Engineer: The target is a bacterial antibiotic biosynthesis monooxygenase, with this sequence: MERPVILERAIFAIKPGQAKDFEAAFAKAGPLIRAAKGCVQADMRPGIENPDSYILLVLWESVDDHMKGFRESPAFTEWRALLGPHFASPPAMEHYAEPL

The starting minibinder is: GDREKAEELYRQYREGGGSFFAYQLEHIGGPAMEEAMRRVEKARSEEERIRILEEFAREHPEAMEKVLRENREGEERAARRLAQ

The predicted pose of the binder on its target:
Amino acid sequence: MERPVILERAIFAIKPGQAKDFEAAFAKAGPLIRAAKGCVQADMRPGIENPDSYILLVLWESVDDHMKGFRESPAFTEWRALLGPHFASPPAMEHYAEPL
Amino acid sequence: GDREKAEELYRQYREGGGSFFAYQLEHIGGPAMEEAMRRVEKARSEEERIRILEEFAREHPEAMEKVLRENREGEERAARRLAQ
């Protein structure tokens, strides 16, 4: 039976003037999340109305793969150290169920 | 000392996204860190947050050392990746 995927949605507000640096850091950090067990797809997109806001959309095989797998791993420690210096505020993160 | 460790952890917490980071801290530091993070999130000032973490460092020195070490190792890996 094919397992449904869930969606992680994370919103990143980036410090003014640091968007290009954040994008360069994500180029290095993206492989860490894309290689995580249970990660099906991960895409980071800049906002159109606010170019200092970014949305990360990740398809996971389960919430546990994201939270217990990735977020508890040394890969997340590195991912956070790469991206975190650019955050203007704590990222807003939620999970959504499979598509209707 | 304990104050210096608390200040270092507070920097890591703040730069890692605050509550976004707390989940991993709680995993590494266990139940005592979970309680400390709940108090930090409710605190009304940076000085209060640092005092909470200083208390944690005093009462749970091995857990504090583990958290600081793992975060430093992650920062070192990130630095090497950026240098590539």
């Amino acid at each position: 039976m094919e397992r449904p995927v869930i969606l992680e949605r994370a919103i990143f507000a980036i410090k003014p003037g640091q968007a290009k640096d954040f994008e360069a850091a994500f180029a290095k950090a993206g492989p860490l999340i894309r290689a995580a067990k249970g990660c099906v797809q991960a895409d980071m997109r800049p906002g159109i109305e606010n170019p200092d806001s970014y949305i990360l959309l990740v398809l996971w095989e389960s919430v546990d793969d994201h939270m217990k797998g990735f977020r508890e791993s040394p890969a997340f420690t590195e991912w956070r150290a790469l991206l975190g210096p650019h955050f203007a505020s704590p990222p807003a993160m939620e999970h959504y169920a499979e598509p209707l | 000392g304990d104050r210096e460790k608390a200040e270092e952890l507070y920097r890591q917490y703040r730069e890692g996204g605050g509550s976004f980071f707390a989940y991993q801290l709680e995993h590494i530091g266990g139940p005592a860190m979970e309680e400390a993070m709940r108090r930090v999130e409710k605190a009304r000032s940076e000085e209060e947050r640092i005092r909470i973490l200083e208390e944690f460092a005093r009462e749970h020195p091995e857990a504090m050392e583990k958290v600081l070490r793992e975060n430093r190792e992650g920062e070192e890996r990130a630095a090497r990746r950026l240098a590539q």

Analyst: Every structure and binding effect here is a model prediction, and none is an experimental finding.

Engineer: The first step swaps two binder residues, G29P and N71F. Would that make a poorer binder?

Analyst: Yes, a far poorer one is predicted, with no reliable bound arrangement. G29 has no steady target contact, but proline could disrupt its helix, while phenylalanine cannot keep N71's hydrogen bond to the target's R80. Either could be responsible. The starting design remains the template, the best design so far, on which each step builds.

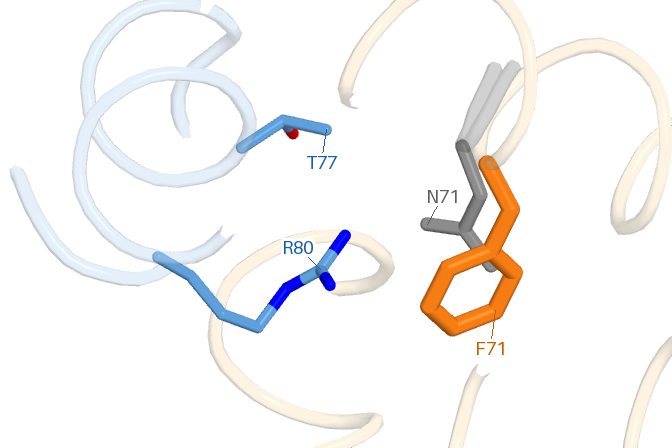
N71F near target T77 and R80, laid onto the template's pose, with the old side chain gray, the new one orange and target residues blue. Here and below, any dashes link polar atoms that lie close in one sampled model; some don't hold up in repeat predictions, and the text doesn't count them.

Engineer: If I introduce E75D, what happens to binding?

Analyst: Predicted binding drops sharply, and the binder cannot be placed with confidence. E75, in the binder's fifth helix, only grazes the target's A81, so its contacts don't explain why a shorter acid costs so much on this template.

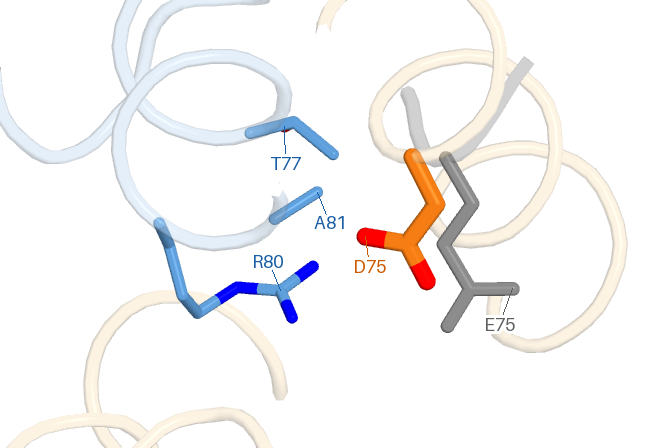
E75D laid onto the template's pose, with target T77, R80 and A81.

Engineer: Which word fits the A78S variant's binding, stronger or weaker?

Analyst: Much weaker in the model, with no dependable pose. The binder's A78 rests against the target's A81 and L82. Serine probably suits that nonpolar patch poorly, and it also favors a helix less than alanine does.

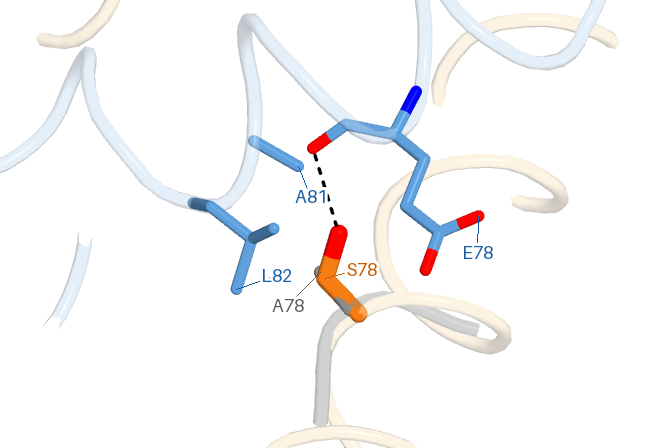
A78S with target E78, A81 and L82.

Engineer: Does G17L enhance binding?

Analyst: No, it reduces predicted binding. G17, in a binder loop, brushes the target's F87, P90 and P91. Leucine does pack against F87, but that brings no net gain, perhaps because the loop needs glycine's flexibility.

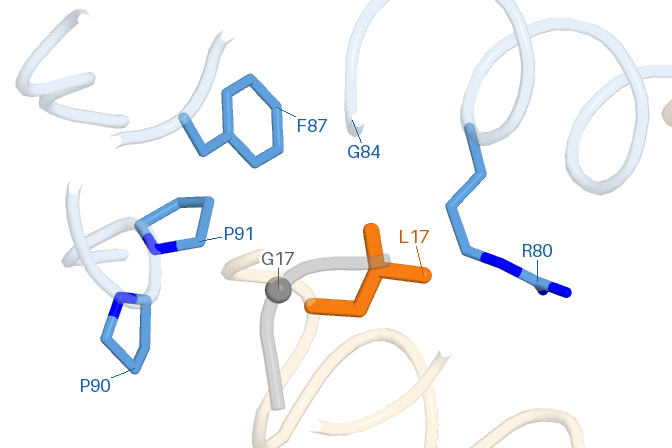
G17L with target R80, G84, F87, P90 and P91.

Engineer: Suppose the binder carries L82F. Would it bind more poorly?

Analyst: Yes, the model expects so. Both side chains, near the end of the binder's fifth helix, lean on the target's own L82. The contacts leave the loss unexplained, though a rigid ring may fit less comfortably.

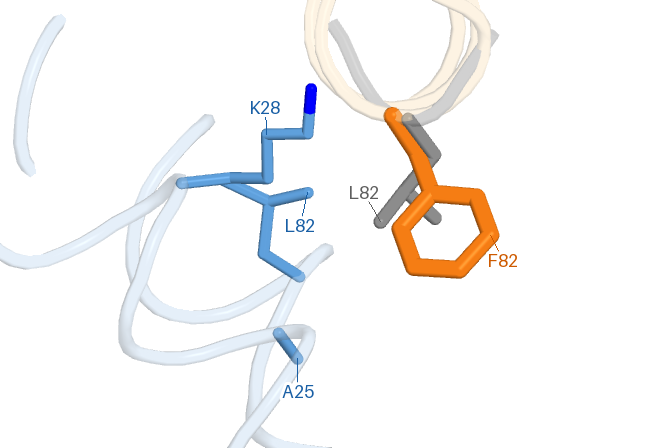
L82F with target A25, K28 and L82.

Engineer: What happens to binding with F20K and E75S together?

Analyst: It is predicted to fall steeply, and no convincing complex forms. F20, in the binder's second helix, nestles against the target's R71, F76, W79 and P91, with a backbone hydrogen bond to R71. Lysine would put a charge into that largely nonpolar site. E75 has little contact to lose, but the swaps cannot be separated here.

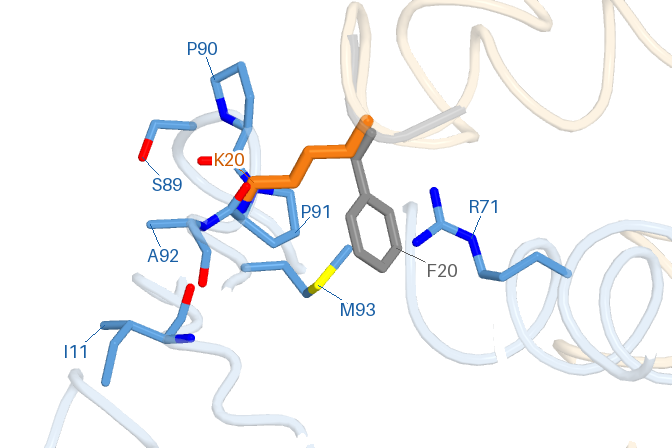
F20K laid onto the template's pose, with target I11, R71, S89, P90, P91, A92 and M93.

Engineer: And E15Q with F20H, stronger or weaker?

Analyst: Far weaker by prediction, again without a trustworthy pose. Histidine keeps a ring at position 20, but a smaller, more polar one that may fill the site poorly. E15, in the binder's first helix, just skims the target's G84 and P85, yet its swap could contribute too.

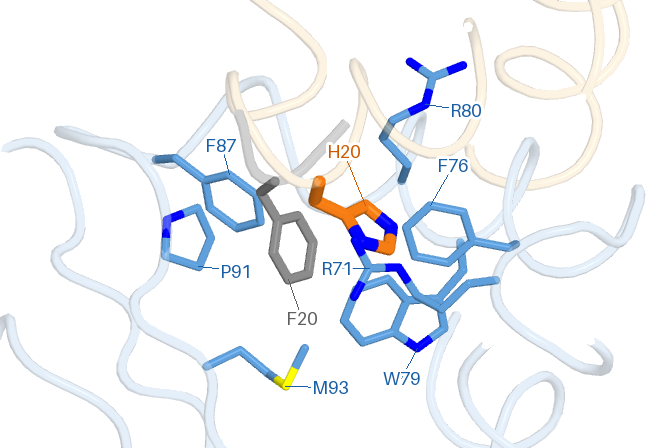
F20H laid onto the template's pose, with target R71, F76, W79, R80, F87, P91 and M93.

Engineer: Does Q24D improve binding?

Analyst: No, computed binding declines. Q24, in the binder's second helix, hydrogen-bonds to the target's T77 and S73 backbone, and packs against F76 and T77. Aspartate stays against F76 and forms a salt bridge with the target's R80, but loses those hydrogen bonds. The longer, neutral amide seems worth more than the charge pair.

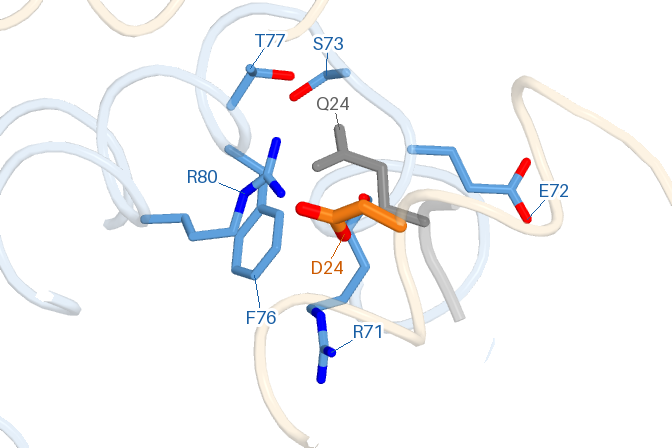
Q24D with target R71, E72, S73, F76, T77 and R80.

Engineer: Would G74L with R81Y make a poorer binder?

Analyst: Yes, far poorer in the prediction, with its placement left uncertain. The binder's R81 lies along the target's K28 and L32 and forms a salt bridge with E78, which tyrosine cannot do. G74 sits close to the target's T77, E78 and A81, where leucine might crowd. Either swap could do the damage.

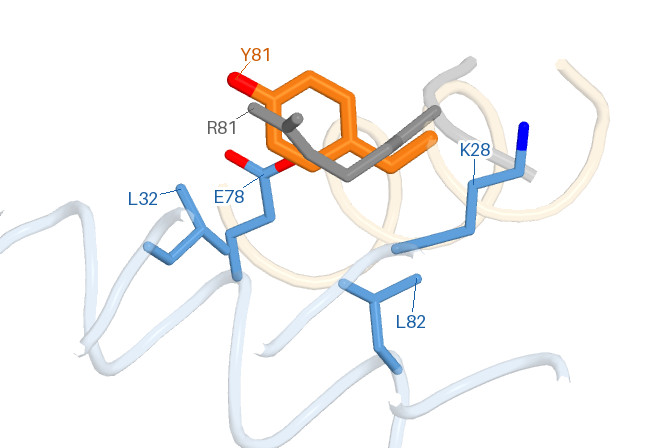
R81Y laid onto the template's pose, with target K28, L32, E78 and L82.

Engineer: If I introduce Q12T and F20Y, what happens?

Analyst: Predicted binding increases, and this becomes the template. Y20 keeps the backbone hydrogen bond to the target's R71 and the packing on R71, F76 and P91. It also reaches F87, and hydrogen-bonds to W79 where phenylalanine only packed. T12, like Q12, hardly meets the target's R80, and the binder's Y23 loses its hydrogen bond to the target's M67 backbone. Tyrosine's hydroxyl is a plausible source of the gain, but the swap is not isolated.

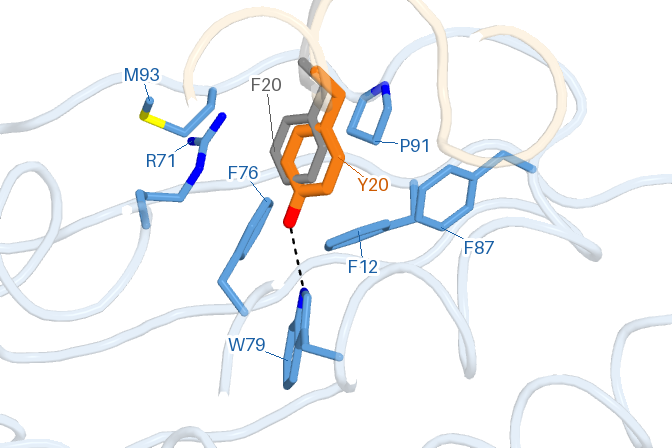
F20Y with target F12, R71, F76, W79, F87, P91 and M93.

Engineer: Is binding stronger or weaker with H27N?

Analyst: Much weaker, the model says, and it settles on no firm pose. H27, in the binder's second helix, both hydrogen-bonds to the target's E72 and packs against it. Asparagine can donate hydrogen bonds too, but may lack the ring's reach and surface.

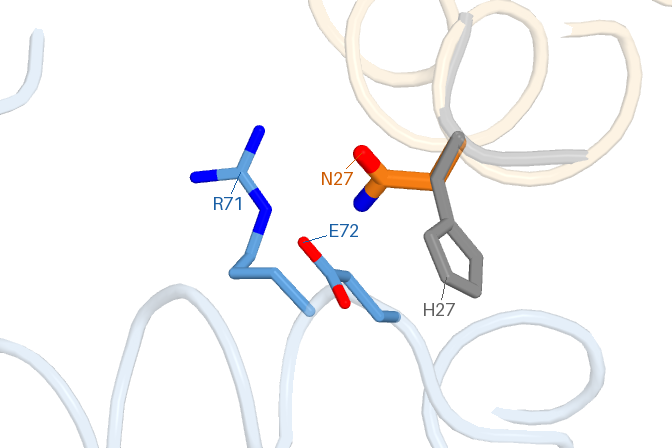
H27N laid onto the template's pose, with target R71 and E72.

Engineer: Does F21Y enhance binding?

Analyst: Yes, it enhances predicted binding and joins the template. The binder's F21 packs against the target's R80; tyrosine keeps that contact and adds a hydrogen bond to it. A ring with a polar tip seems to suit this spot, even though the binder's Q24 stops packing on the target's T77.

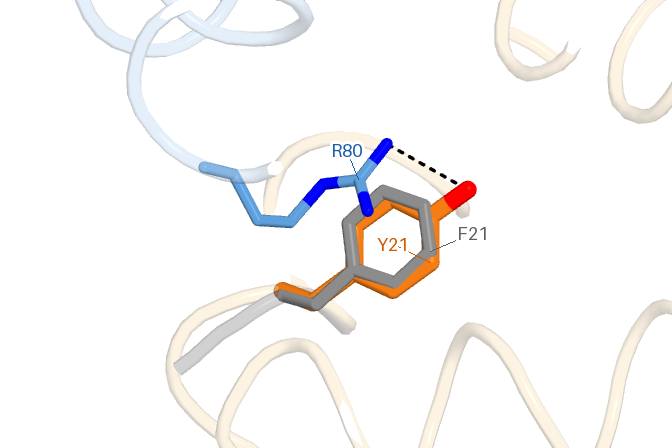
F21Y with target R80.

Engineer: Suppose G1M is present. Would the binder be poorer?

Analyst: No, it is predicted to be about as good as before, so the template stays. Neither residue at the binder's N-terminus makes lasting contact with the target.

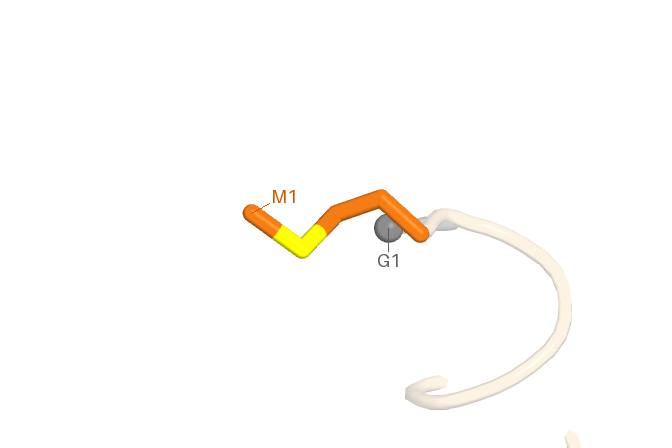
G1M, with no target residue near enough to be drawn.

Engineer: What happens to binding if I combine H27S and E75D?

Analyst: The model predicts a large decrease and no credible complex. Serine is probably too short to replace H27's contacts with the target's E72, which fits the asparagine result. E75 still only grazes the target's A81, and this step alone cannot apportion the loss.

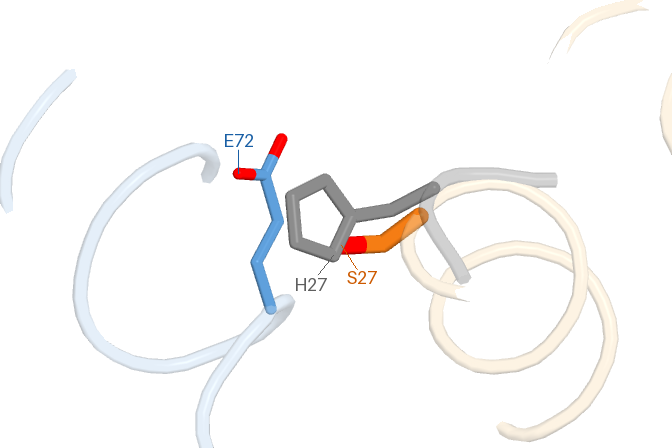
H27S laid onto the template's pose, with target E72.

Engineer: Stronger or weaker for E15N?

Analyst: Far weaker as computed, with the bound position unresolved. The binder's E15 only brushes the target's G84, P85 and F87, so the contacts offer no explanation. Its charge or helix preference might matter.

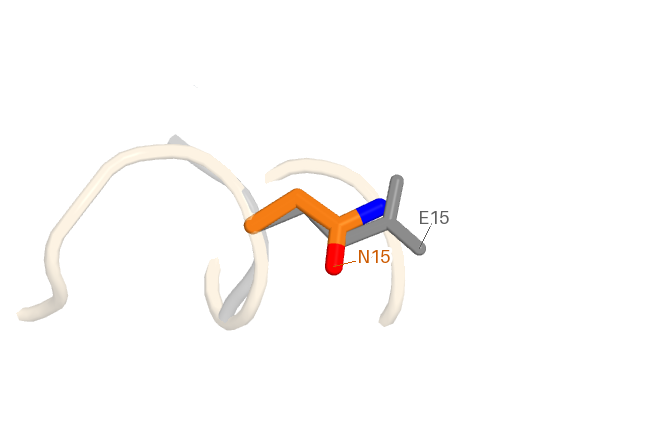
E15N laid onto the template's pose, with no target residue near enough to be drawn.

Engineer: Does R81F strengthen binding?

Analyst: No, it greatly reduces modelled binding. Phenylalanine still touches the target's K28, but loses L32 and the salt bridge with E78. The binder's L82 picks up contact with K28, while its Q84 loses a backbone hydrogen bond to that residue. Arginine's length and charge both appear useful here.

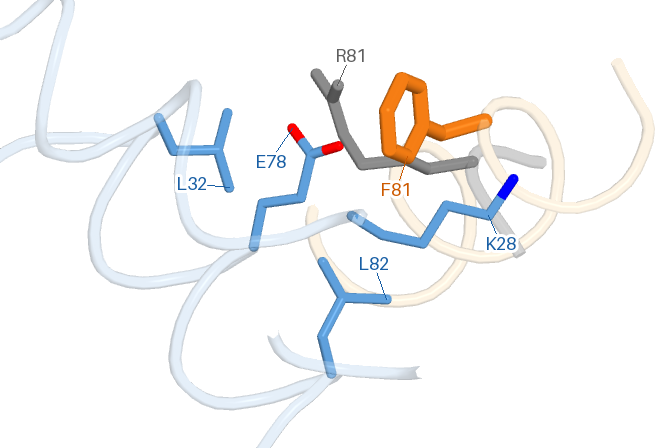
R81F with target K28, L32, E78 and L82.

Engineer: Suppose E75D goes alone onto the current template. A poorer binder?

Analyst: No, a better one is predicted, and it becomes the template. Where E75 skims the target's A81, D75 forms a salt bridge with the target's R80. The binder's T12 now packs on R80 and its Y21 on the target's F76. Against that, the binder's R11 comes near the like-charged R80, and its Q24 and E70 lose hydrogen bonds to the target's T77.

The same swap fares badly on the starting design, so its value evidently depends on Q12T, F20Y, F21Y or some combination. This result also points to H27S as the cause of the loss in the paired step.

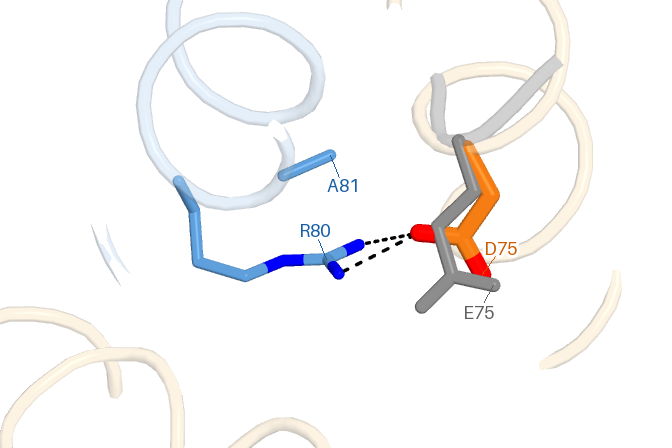
E75D with target R80 and A81.

Engineer: If I introduce Y21D and E70Y, what happens?

Analyst: Predicted binding decreases greatly. By now the binder's Y21 packs against the target's F76, T77 and R80, whereas aspartate makes only glancing contact. Y70 packs on the target's P74 and T77, where E70 hardly reaches T77. Meanwhile the binder's Y20 gains the target's M93 but loses F76, F87 and its hydrogen bond to W79. The ring at 21 may help seat its neighbor, though either swap could be the cause.

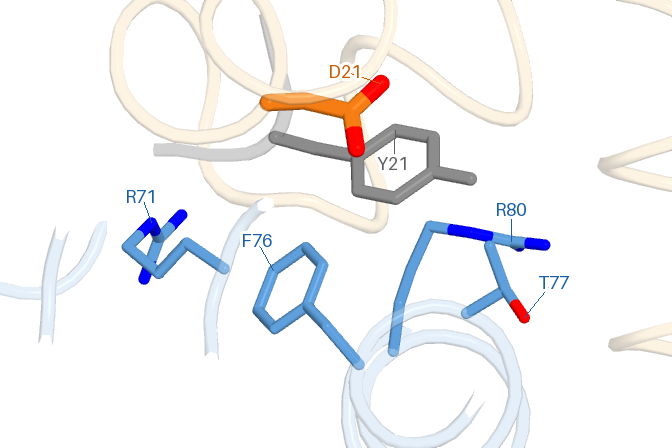
Y21D with target R71, F76, T77 and R80.

Engineer: And Y20Q, stronger or weaker?

Analyst: Much weaker in the prediction, and the binder shifts on the target. Y20 packs against the target's F12, R71, F76, F87 and P91 and hydrogen-bonds to R71 and W79, while glutamine holds no steady contact. The binder's Q24 also loses its grip on the target's T77, and R11 leaves the target's R80. Hydrogen-bonding ability apparently cannot replace a large aromatic ring.

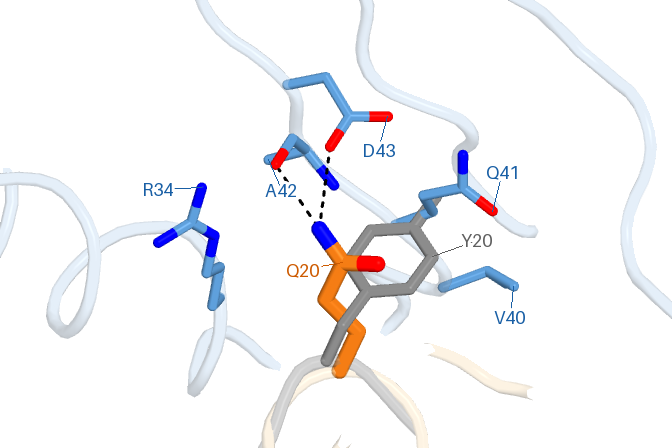
Y20Q with the old binder laid onto the new pose, showing target R34, V40, Q41, A42 and D43.

Engineer: Which design is best overall?

Analyst: The one carrying Q12T, F20Y, F21Y and E75D. It is predicted to bind far better than the start, with a confidently modelled interface: GDREKAEELYRTYREGGGSYYAYQLEHIGGPAMEEAMRRVEKARSEEERIRILEEFAREHPEAMEKVLRENREGDERAARRLAQ

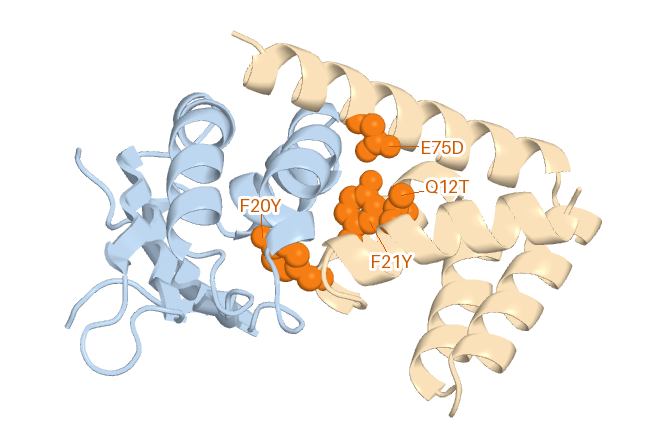
The whole final complex, with the target pale blue, the binder pale orange and the side chains that differ from the start as orange spheres.

Engineer: So what does this target want from a binder?

Analyst: The predictions favor an aromatic anchor on the binder's second helix: tyrosine at 20, among the target's F12, F76, F87 and P91 and hydrogen-bonded to W79, with another tyrosine at 21 against F76, T77 and R80. Further along, they favor glutamine at 24 to reach the target's S73 and T77, and histidine at 27 for its E72. The binder's Y23 also contacts the target's M67, R71 and E72, though no step tests it.

On the fifth helix, they favor arginine at 81 for the target's E78, alanine at 78 and leucine at 82 against the target's A81 and L82, and aspartate at 75 for its R80, provided the earlier swaps are in place. The binder's R77, also untested, pairs with the target's E78.

They argue against giving up the large rings at 20 and 21, shortening 24 or 27, making 78 polar, or putting aromatics at 81 or 82. They also favor keeping the binder's E15 and G17, since even positions that scarcely meet the target can be costly to change.